Mutations in a minibinder against an RNA polymerase alpha subunit C-terminal domain-containing protein

The target is an RNA polymerase alpha subunit C-terminal domain-containing protein from Sphingobacteriaceae, possibly represented here by a single domain. Its site combines helices and loops, with hydrophobic surfaces bordered by charged side chains.

Target sequence: MDMISHEEYLEALKKVKLFHLQLEKEIVKVKITDSNAAGKGILELLAQNASNRLFHAVKYFLELETSYRKIPYPSAEDVPVIFFTEEYTIKQLKPVRNLGNSTLVLLNSILRNAGYSTLREF

Starting sequence of the 75-residue minibinder: SRERRRRRERRRFEETVRRAKEILREEGLPPEEIAYADRLFDRIFRRNGYTRFGIHLVVRIARIFVRQYRRFRAQ

Predicted complex (target, then binder):
């Protein structure tokens, strides 16, 4: 194991502290931008505004995503609208069972009418 | 009941923290940095409880941590 100088040690500590400060700045930005919007679940929104067909199509998809740990939420009910719209695109969702083009147009209209960003194409 | 609801909410938050830490380990963060992340998650709990917003913040912090760690390594 190589010995490092006291000066090298102090410089490494400065870099770690800077890294942590950068993380804290990003966390503050997220708290500001995500505040009230992050409280609403995507399935909650769809239960209030979508057909049963659209609701269950998204629910089933998210149940697979959470159970296979593709996203870190422990259940489909935990997934917020803003995470859903940020994580998934139309291209990714089109091949999903019961989420064809016309269904995704309806999903986007529900998102837009509720004041959220719509799904990106790519 | 209220007690069953509280237990479900706590389990959901704790599971999210476990999954977030797994993401950090898979990315290769050292245990000291995962411990630092765990302290951030504890702060989120203290400010937000076991809410959906708290869970969301845990997820977002984990993803920010990965992004910043990748940038740090690439330098």

The binder's first helix lies against the target loop from Arg69 to Pro74, and its second meets the target helix bearing Phe19, His20 and Glu24. Its third spans the site, touching target residues that include Leu23, Val30, Tyr73, Phe83, Glu86 and Glu87. All structures are models, and every statement about binding is a prediction computed from them, not a measurement.

The first mutant carries Tyr36→Asp in the second helix, where the tyrosine rests on target His20 and hydrogen-bonds to Glu24. It scores far below the starting design and cannot be placed reliably on the target. Aspartate probably lacks the reach to replace the ring, and it brings a negative charge toward Glu24.

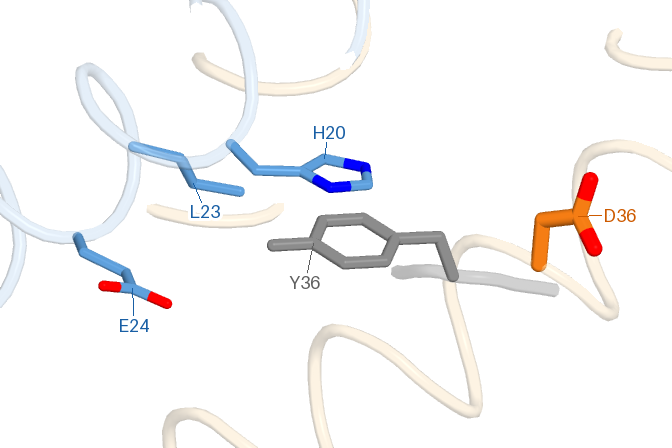
Tyr36→Asp is shown near target His20, Leu23 and Glu24, with the old side chain gray, the new one orange and target residues blue. Here and below, any dashes link polar atoms that lie close in one sampled model; some don't hold up in repeat predictions, and the text doesn't count them.

Glu33→Phe and Arg63→Asn replace a second-helix glutamate hydrogen-bonded to target His20 and a third-helix arginine that touches target Phe83 and pairs with Glu87. Predicted binding is weaker than for the starting design. Phe33 contacts target Val16, Phe19, His20 and Leu23, while Asn63 hardly reaches the arginine's partners. The added hydrophobic contact apparently fails to repay the lost polar interactions.

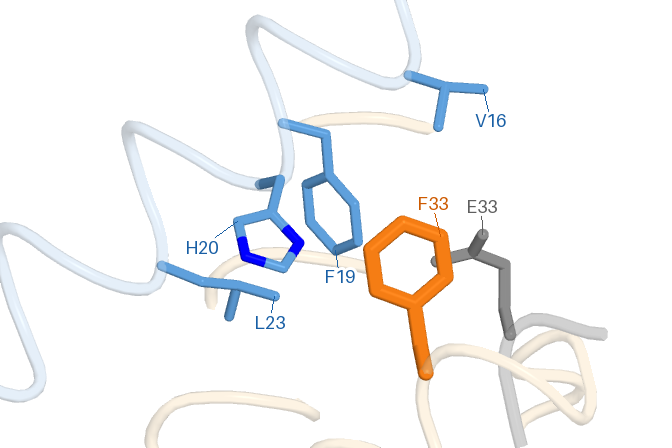
Glu33→Phe is shown with target Val16, Phe19, His20 and Leu23.

The next mutant combines Arg12→Lys in the first helix with Phe53→Glu in the third. The arginine forms a salt bridge with target Asp78, and the phenylalanine lies on target Asp34, Ser35 and Ala38. The pair is predicted to improve binding, giving a new best design so far. Lys12 keeps the bridge and adds packing against target Pro74, while Glu53 touches only Ala38. Either mutation could be responsible, through a closer fit or the removal of a hydrophobic ring from a largely polar loop.

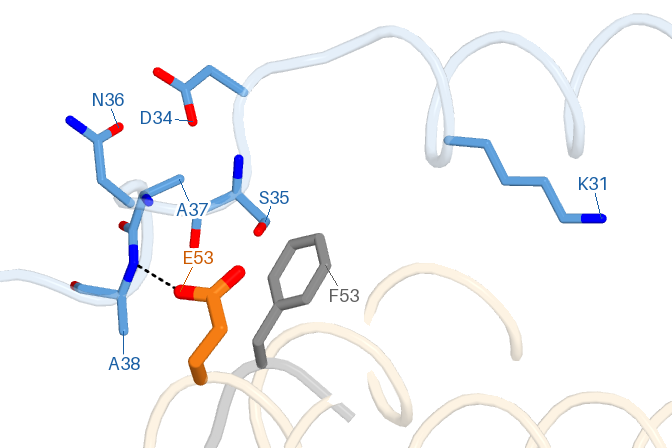
Phe53→Glu appears beside target Lys31 and Asp34 through Ala38.

Arg19→Leu and Glu33→Leu alter two hydrogen-bonding residues: the first-helix arginine binds the backbone of target Thr66 and Tyr73, and the glutamate binds target His20. This mutant scores far below the best design so far. Leu19 still touches target Arg69, Pro72 and Pro74, and Leu33 touches target Phe19, but the hydrogen bonds are gone. Packing alone therefore seems insufficient at one or both positions.

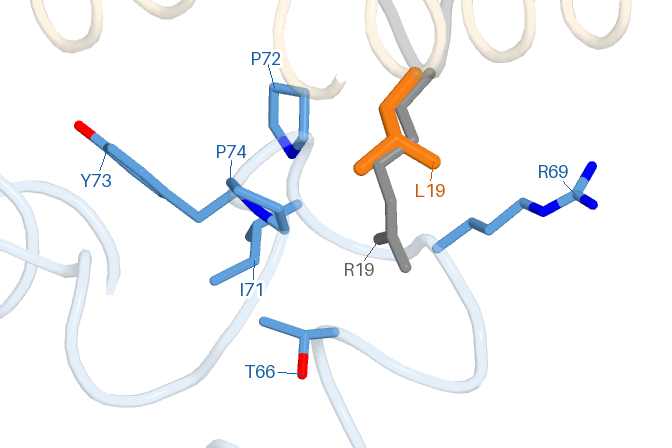
Arg19→Leu is drawn with target Thr66, Arg69 and Ile71 through Pro74.

In the third helix, Arg52→His and Phe72→Val change an arginine hydrogen-bonded to the backbone of target Gly39 and a ring lying against target Lys15 and Phe19. Together they are predicted to destabilize the complex greatly. His52 only grazes target Ala38, and Val72 retains Phe19 alone. Both replacements are shorter, which may loosen the helix at either end.

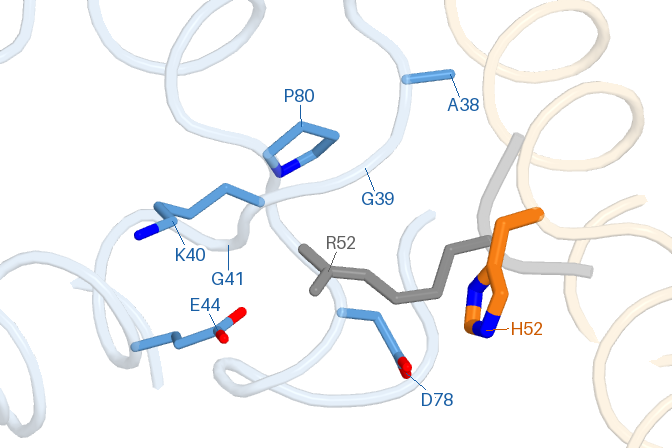
Arg52→His is shown near target Ala38 through Gly41, Glu44, Asp78 and Pro80.

Lys12→Met is paired with Ile55→Leu. The lysine forms the salt bridge to target Asp78, and the third-helix isoleucine rests on target Tyr73. Predicted binding is much weaker. Met12 touches target Pro74 but has no charge to offer Asp78, while Leu55 still meets Tyr73. The missing salt bridge is a plausible cause, although the altered branching at position 55 may contribute.

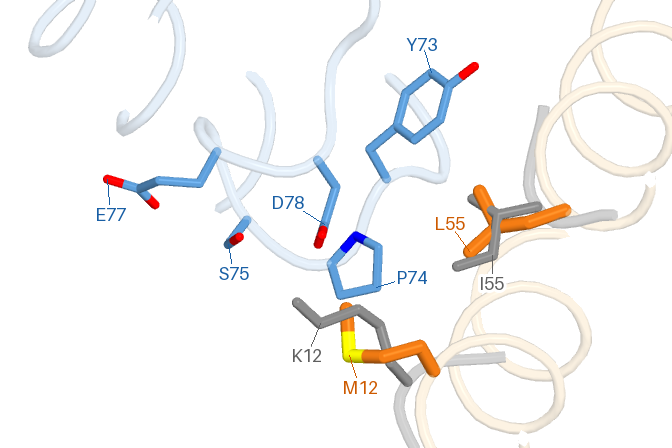
Lys12→Met and Ile55→Leu appear with target Tyr73, Pro74, Ser75, Glu77 and Asp78.

Ile64→Tyr changes a third-helix residue that sits against target Glu26 and Ile27. The mutation is predicted to impair binding. Tyr64 keeps Glu26 but exchanges Ile27 for Leu23, and binder Glu33 and Tyr36 lose some packing on the same target helix. The larger ring may disturb the fit of neighboring side chains.

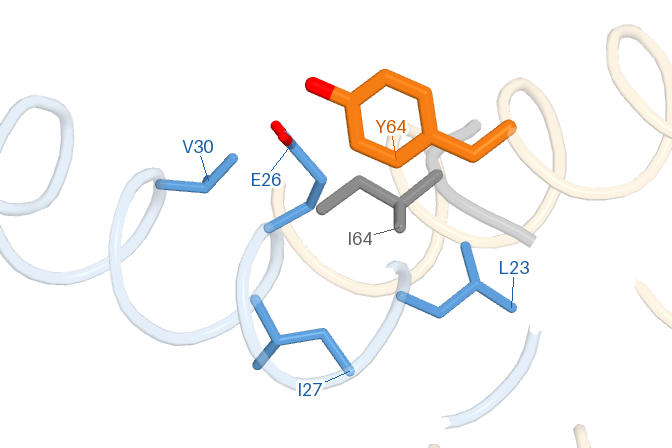
Ile64→Tyr is shown against target Leu23, Glu26, Ile27 and Val30.

His56→Tyr, also in the third helix, replaces a histidine that touches target Ala37, Ala38 and Pro80 and hydrogen-bonds to Tyr73. It is predicted to stabilize the complex and is carried forward. Tyr56 lies against target Ile82 and Phe83 and hydrogen-bonds to Glu86. Tyrosine probably suits this spot because its ring covers hydrophobic surface while its hydroxyl reaches the acidic border.

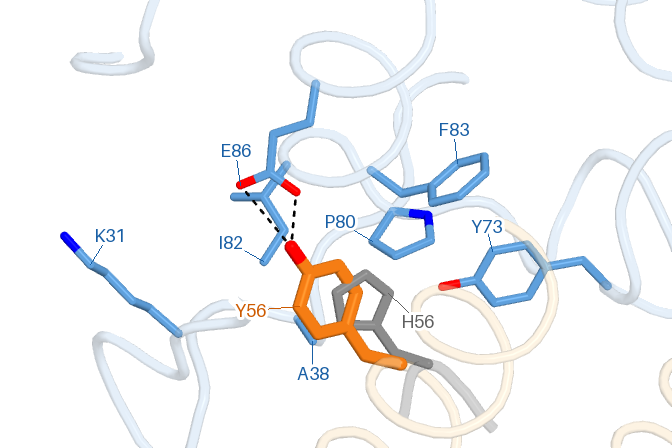
His56→Tyr is drawn among target Ala38, Tyr73, Pro80, Ile82, Phe83 and Glu86.

Glu53→Val acts on a glutamate that now contacts target Ile32 and Ser35. The mutant scores below the best design so far. Valine touches the same residues, so these contacts do not explain the result. Taken with the earlier replacement of phenylalanine, it suggests a preference for a polar or acidic side chain here.

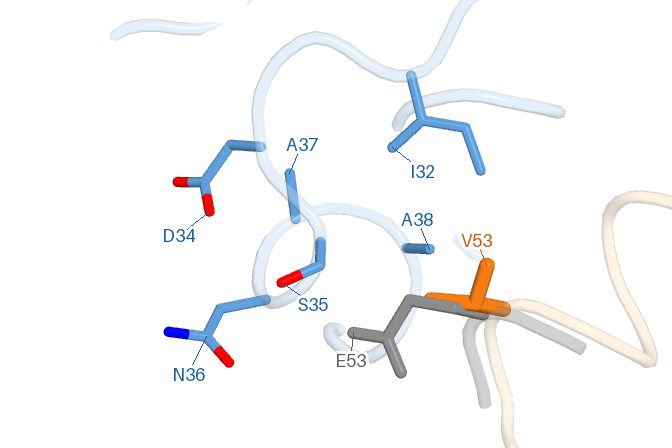
Glu53→Val appears beside target Ile32 and Asp34 through Ala38.

Arg60→Lys exchanges a third-helix arginine that lies on target Val30 and Phe83 and pairs with Glu86. The mutation is predicted to be tolerated, with little change, and is not retained. Lysine preserves these contacts and also pairs with target Glu87, suggesting that either long, positive side chain can serve.

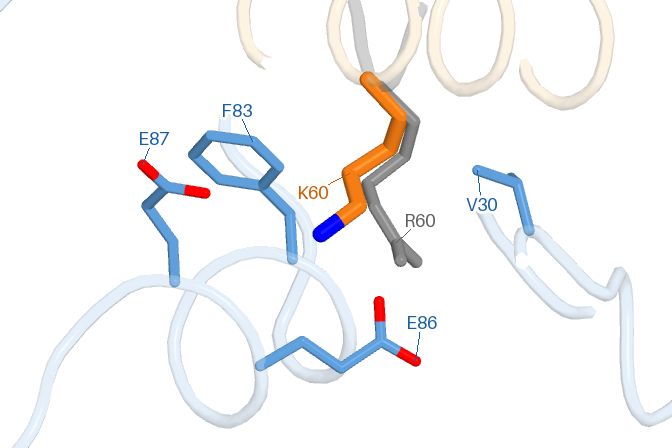
Arg60→Lys is shown with target Val30, Phe83, Glu86 and Glu87.

Glu15→Phe and Val59→Trp approach one target loop from the first and third helices. The glutamate touches target Pro74, and the valine sits among target Pro72, Tyr73 and Phe83. The combination is predicted to be severely damaging. Phe15 spreads along the loop, but Trp59 loses Tyr73, and binder Arg19 trades its backbone hydrogen bonds to target Thr66, Pro72 and Tyr73 for bonding to Arg69. The bulk of one or both rings probably shifts the binder against the loop.

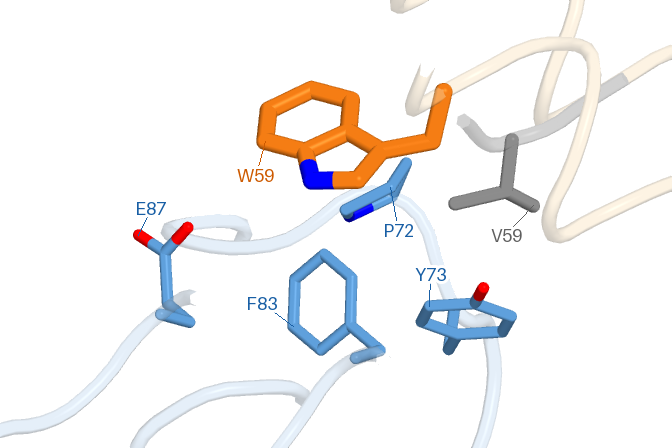
Val59→Trp is drawn with target Pro72, Tyr73, Phe83 and Glu87.

Another mutant joins Tyr36→Asp to Leu57→His. The tyrosine still engages target His20 and Glu24, and the third-helix leucine contacts target Val30 and Ile32. Predicted binding is weaker than for the best design so far. Asp36 scarcely reaches His20, and His57 keeps only Val30. The earlier single mutant implicates the loss of tyrosine, leaving the histidine's effect uncertain.

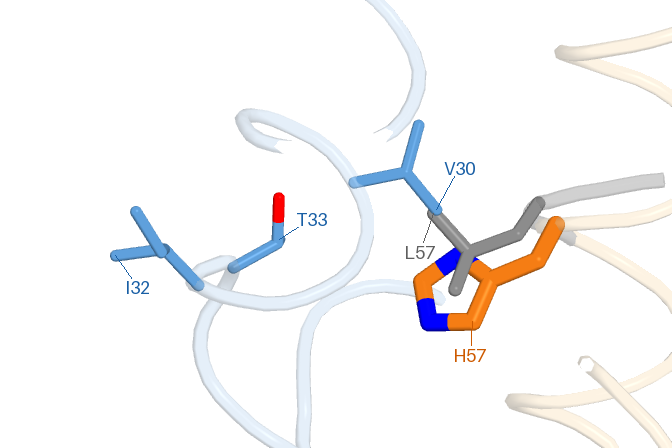
Leu57→His appears next to target Val30, Ile32 and Thr33.

Thr16→Met and Arg19→Trp both fall in the first helix. The threonine touches target Pro72, and the arginine hydrogen-bonds to the backbone of target Thr66, Pro72 and Tyr73. The mutant scores far below the best design so far and yields no dependable bound arrangement. Tryptophan is unlikely to reproduce arginine's spread of hydrogen bonds, and methionine may add crowding.

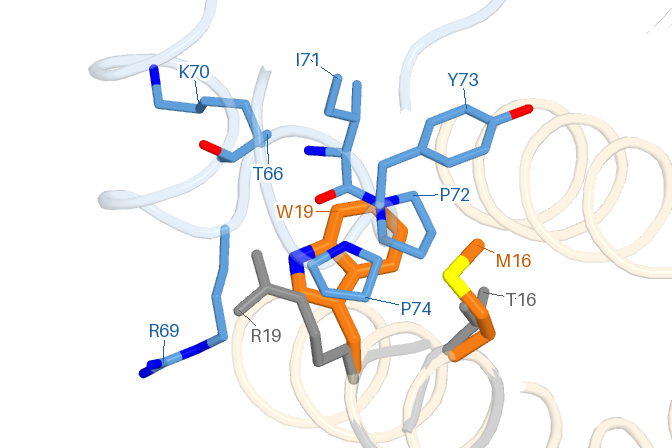
Arg19→Trp and Thr16→Met are laid onto the earlier design's pose beside target Thr66 and Arg69 through Pro74.

Phe65→Thr and Gln68→Gly lie late in the third helix, where both original residues touch target Leu23 and the glutamine also meets Glu26. Predicted binding is about the same, and neither mutation is kept. The new residues make little contact, but binder Leu40 now reaches target Leu23 and Ile27, which may compensate.

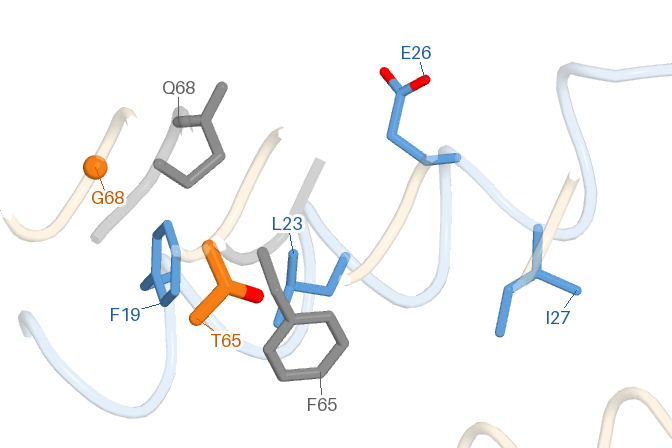
Gln68→Gly and Phe65→Thr are shown with target Phe19, Leu23, Glu26 and Ile27.

Val59→Ala comes together with Arg60→Lys. The valine contacts target Pro72, Tyr73 and Phe83, and the arginine contacts target Val30, Phe83 and Glu86. This mutant scores above the best design so far and replaces it. Both new residues keep those partners, and binder Arg63 gains packing against target Glu87. Because Arg60→Lys alone makes little difference, alanine is the likelier source of the gain, perhaps by letting the helix settle closer.

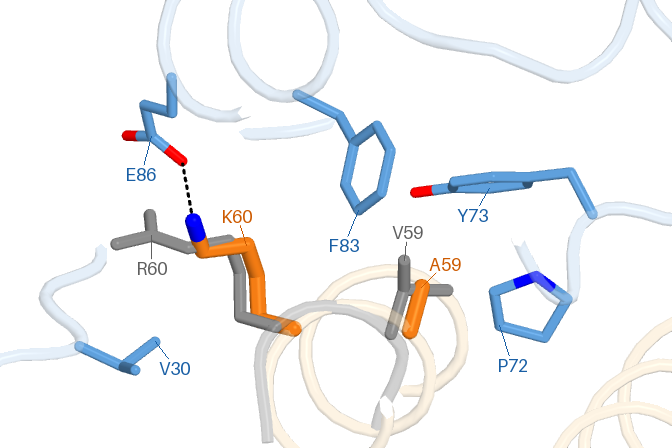
Arg60→Lys and Val59→Ala appear among target Val30, Pro72, Tyr73, Phe83 and Glu86.

Ala62→Met lengthens a third-helix residue that only brushes target Pro72. It is predicted to be tolerated, with no clear gain, and alanine stays. Methionine reaches target Ile71 and Pro72, so there seems to be room here, but little benefit in filling it.

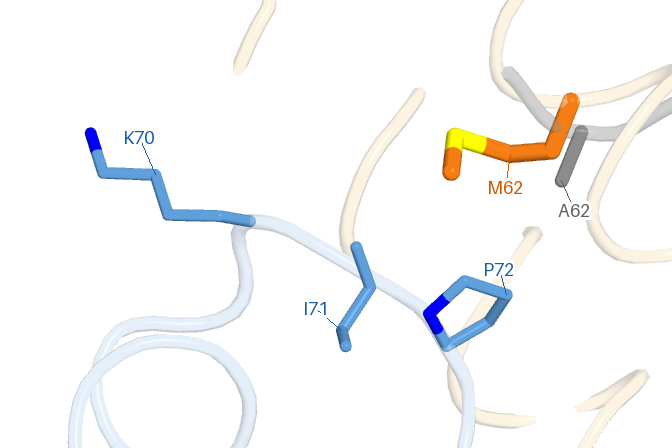
Ala62→Met is drawn beside target Lys70, Ile71 and Pro72.

Thr16→Lys and Glu33→Ala change the threonine on target Pro72 and the glutamate that touches target Phe19 and hydrogen-bonds to His20. They are predicted to impair binding severely, and the binder's position becomes uncertain. Lysine may fit poorly against the proline, and alanine cannot supply the side-chain hydrogen bond, but these effects cannot be separated.

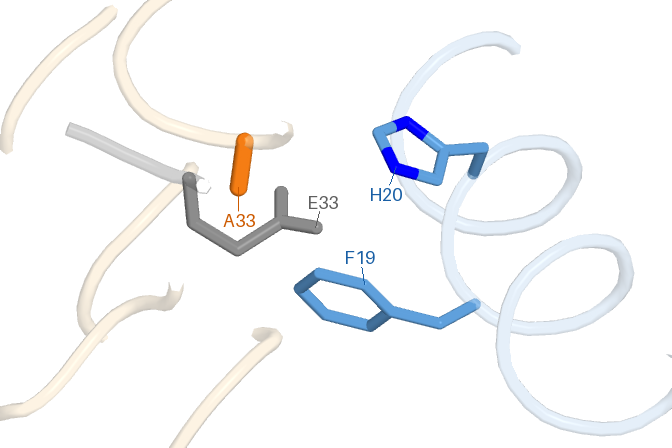
Glu33→Ala is shown with target Phe19 and His20.

Glu15→Gln and Ile23→Asp both alter the first helix. The glutamate touches target Pro74, and the isoleucine lies across target Arg69, Ile71 and Pro72. Predicted binding is far weaker. Gln15 keeps its contact, whereas Asp23 gives up the packing for a salt bridge to Arg69, and binder Glu26 loses its own bridge to that residue. Hydrophobic contact thus seems to be lost for a charge pair that merely replaces another.

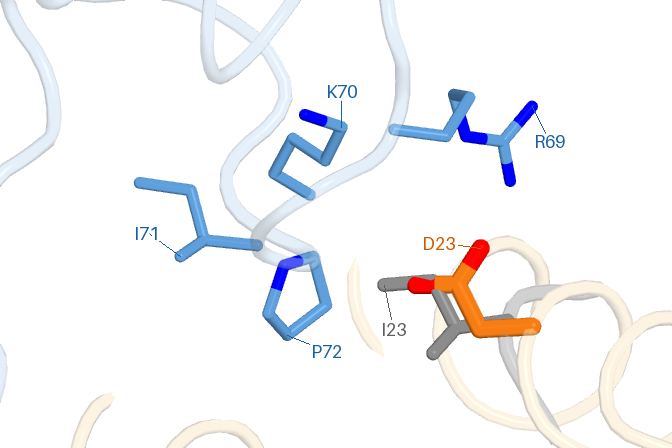
Ile23→Asp appears with target Arg69 through Pro72.

Tyr56→Asn and Ala59→Gly change the tyrosine that engages target Ala38, Ile82, Phe83 and Glu86 and the alanine set among target Pro72, Tyr73 and Phe83. The pair is predicted to destabilize the complex greatly. Asn56 touches target Pro80 and makes a backbone hydrogen bond to Tyr73, while Gly59 hardly meets the target. Lost packing around Phe83 is a likely cause, and glycine may also weaken the helix.

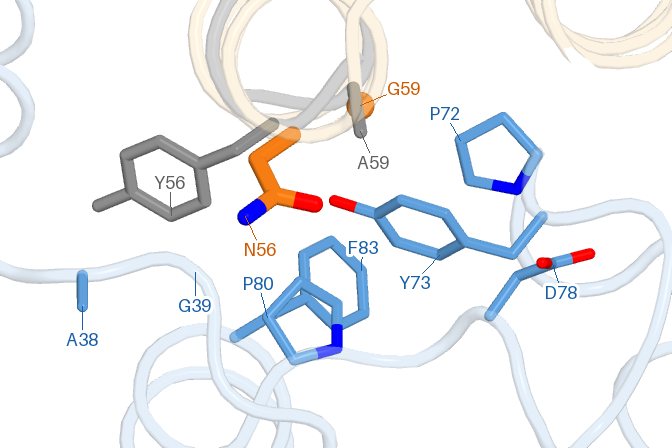
Tyr56→Asn and Ala59→Gly are drawn with target Ala38, Pro72, Tyr73, Pro80 and Phe83.

The best design overall carries Arg12→Lys, Phe53→Glu, His56→Tyr, Val59→Ala and Arg60→Lys. It scores far above the starting design, and its interface is predicted with confidence.

Final sequence: SRERRRRRERRKFEETVRRAKEILREEGLPPEEIAYADRLFDRIFRRNGYTREGIYLVAKIARIFVRQYRRFRAQ

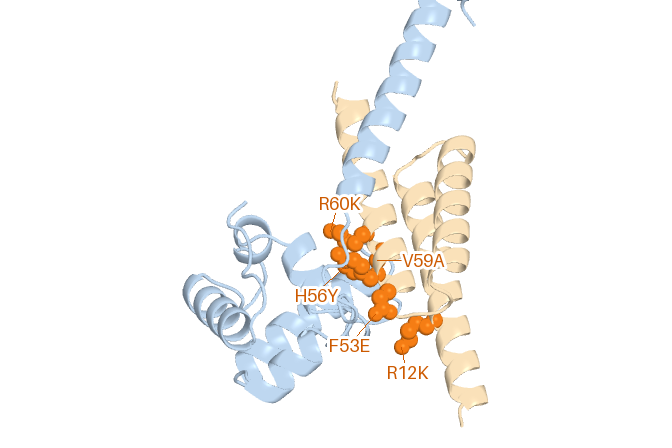
The whole final complex is shown with the target pale blue, the binder pale orange and the side chains that differ from the start as orange spheres.

The predictions favor a binder whose third helix fits closely around target Phe83. On the binder, this means tyrosine at 56 for both packing and hydrogen bonding, alanine at 59, lysine or arginine at 60 facing target Glu86, glutamate rather than valine at 53, and isoleucine rather than tyrosine at 64. On the second helix, they favor Tyr36 against target His20 and Glu24.

Less certainly, because the evidence comes from paired mutations, they favor a positive residue at binder position 12, arginines at 19 and 52 that reach the target backbone, hydrophobic Ile23 and Phe72, and a hydrogen-bonding Glu33. Binder positions 62, 65 and 68 appear permissive. The predictions disfavor aspartate at 36, along with mutants that carry aspartate at 23, long side chains at 16, or tryptophan or glycine at 59. Exchanging the hydrogen bonds of Arg19 or Glu33 for hydrophobic contact is not predicted to be advantageous in any mutant examined.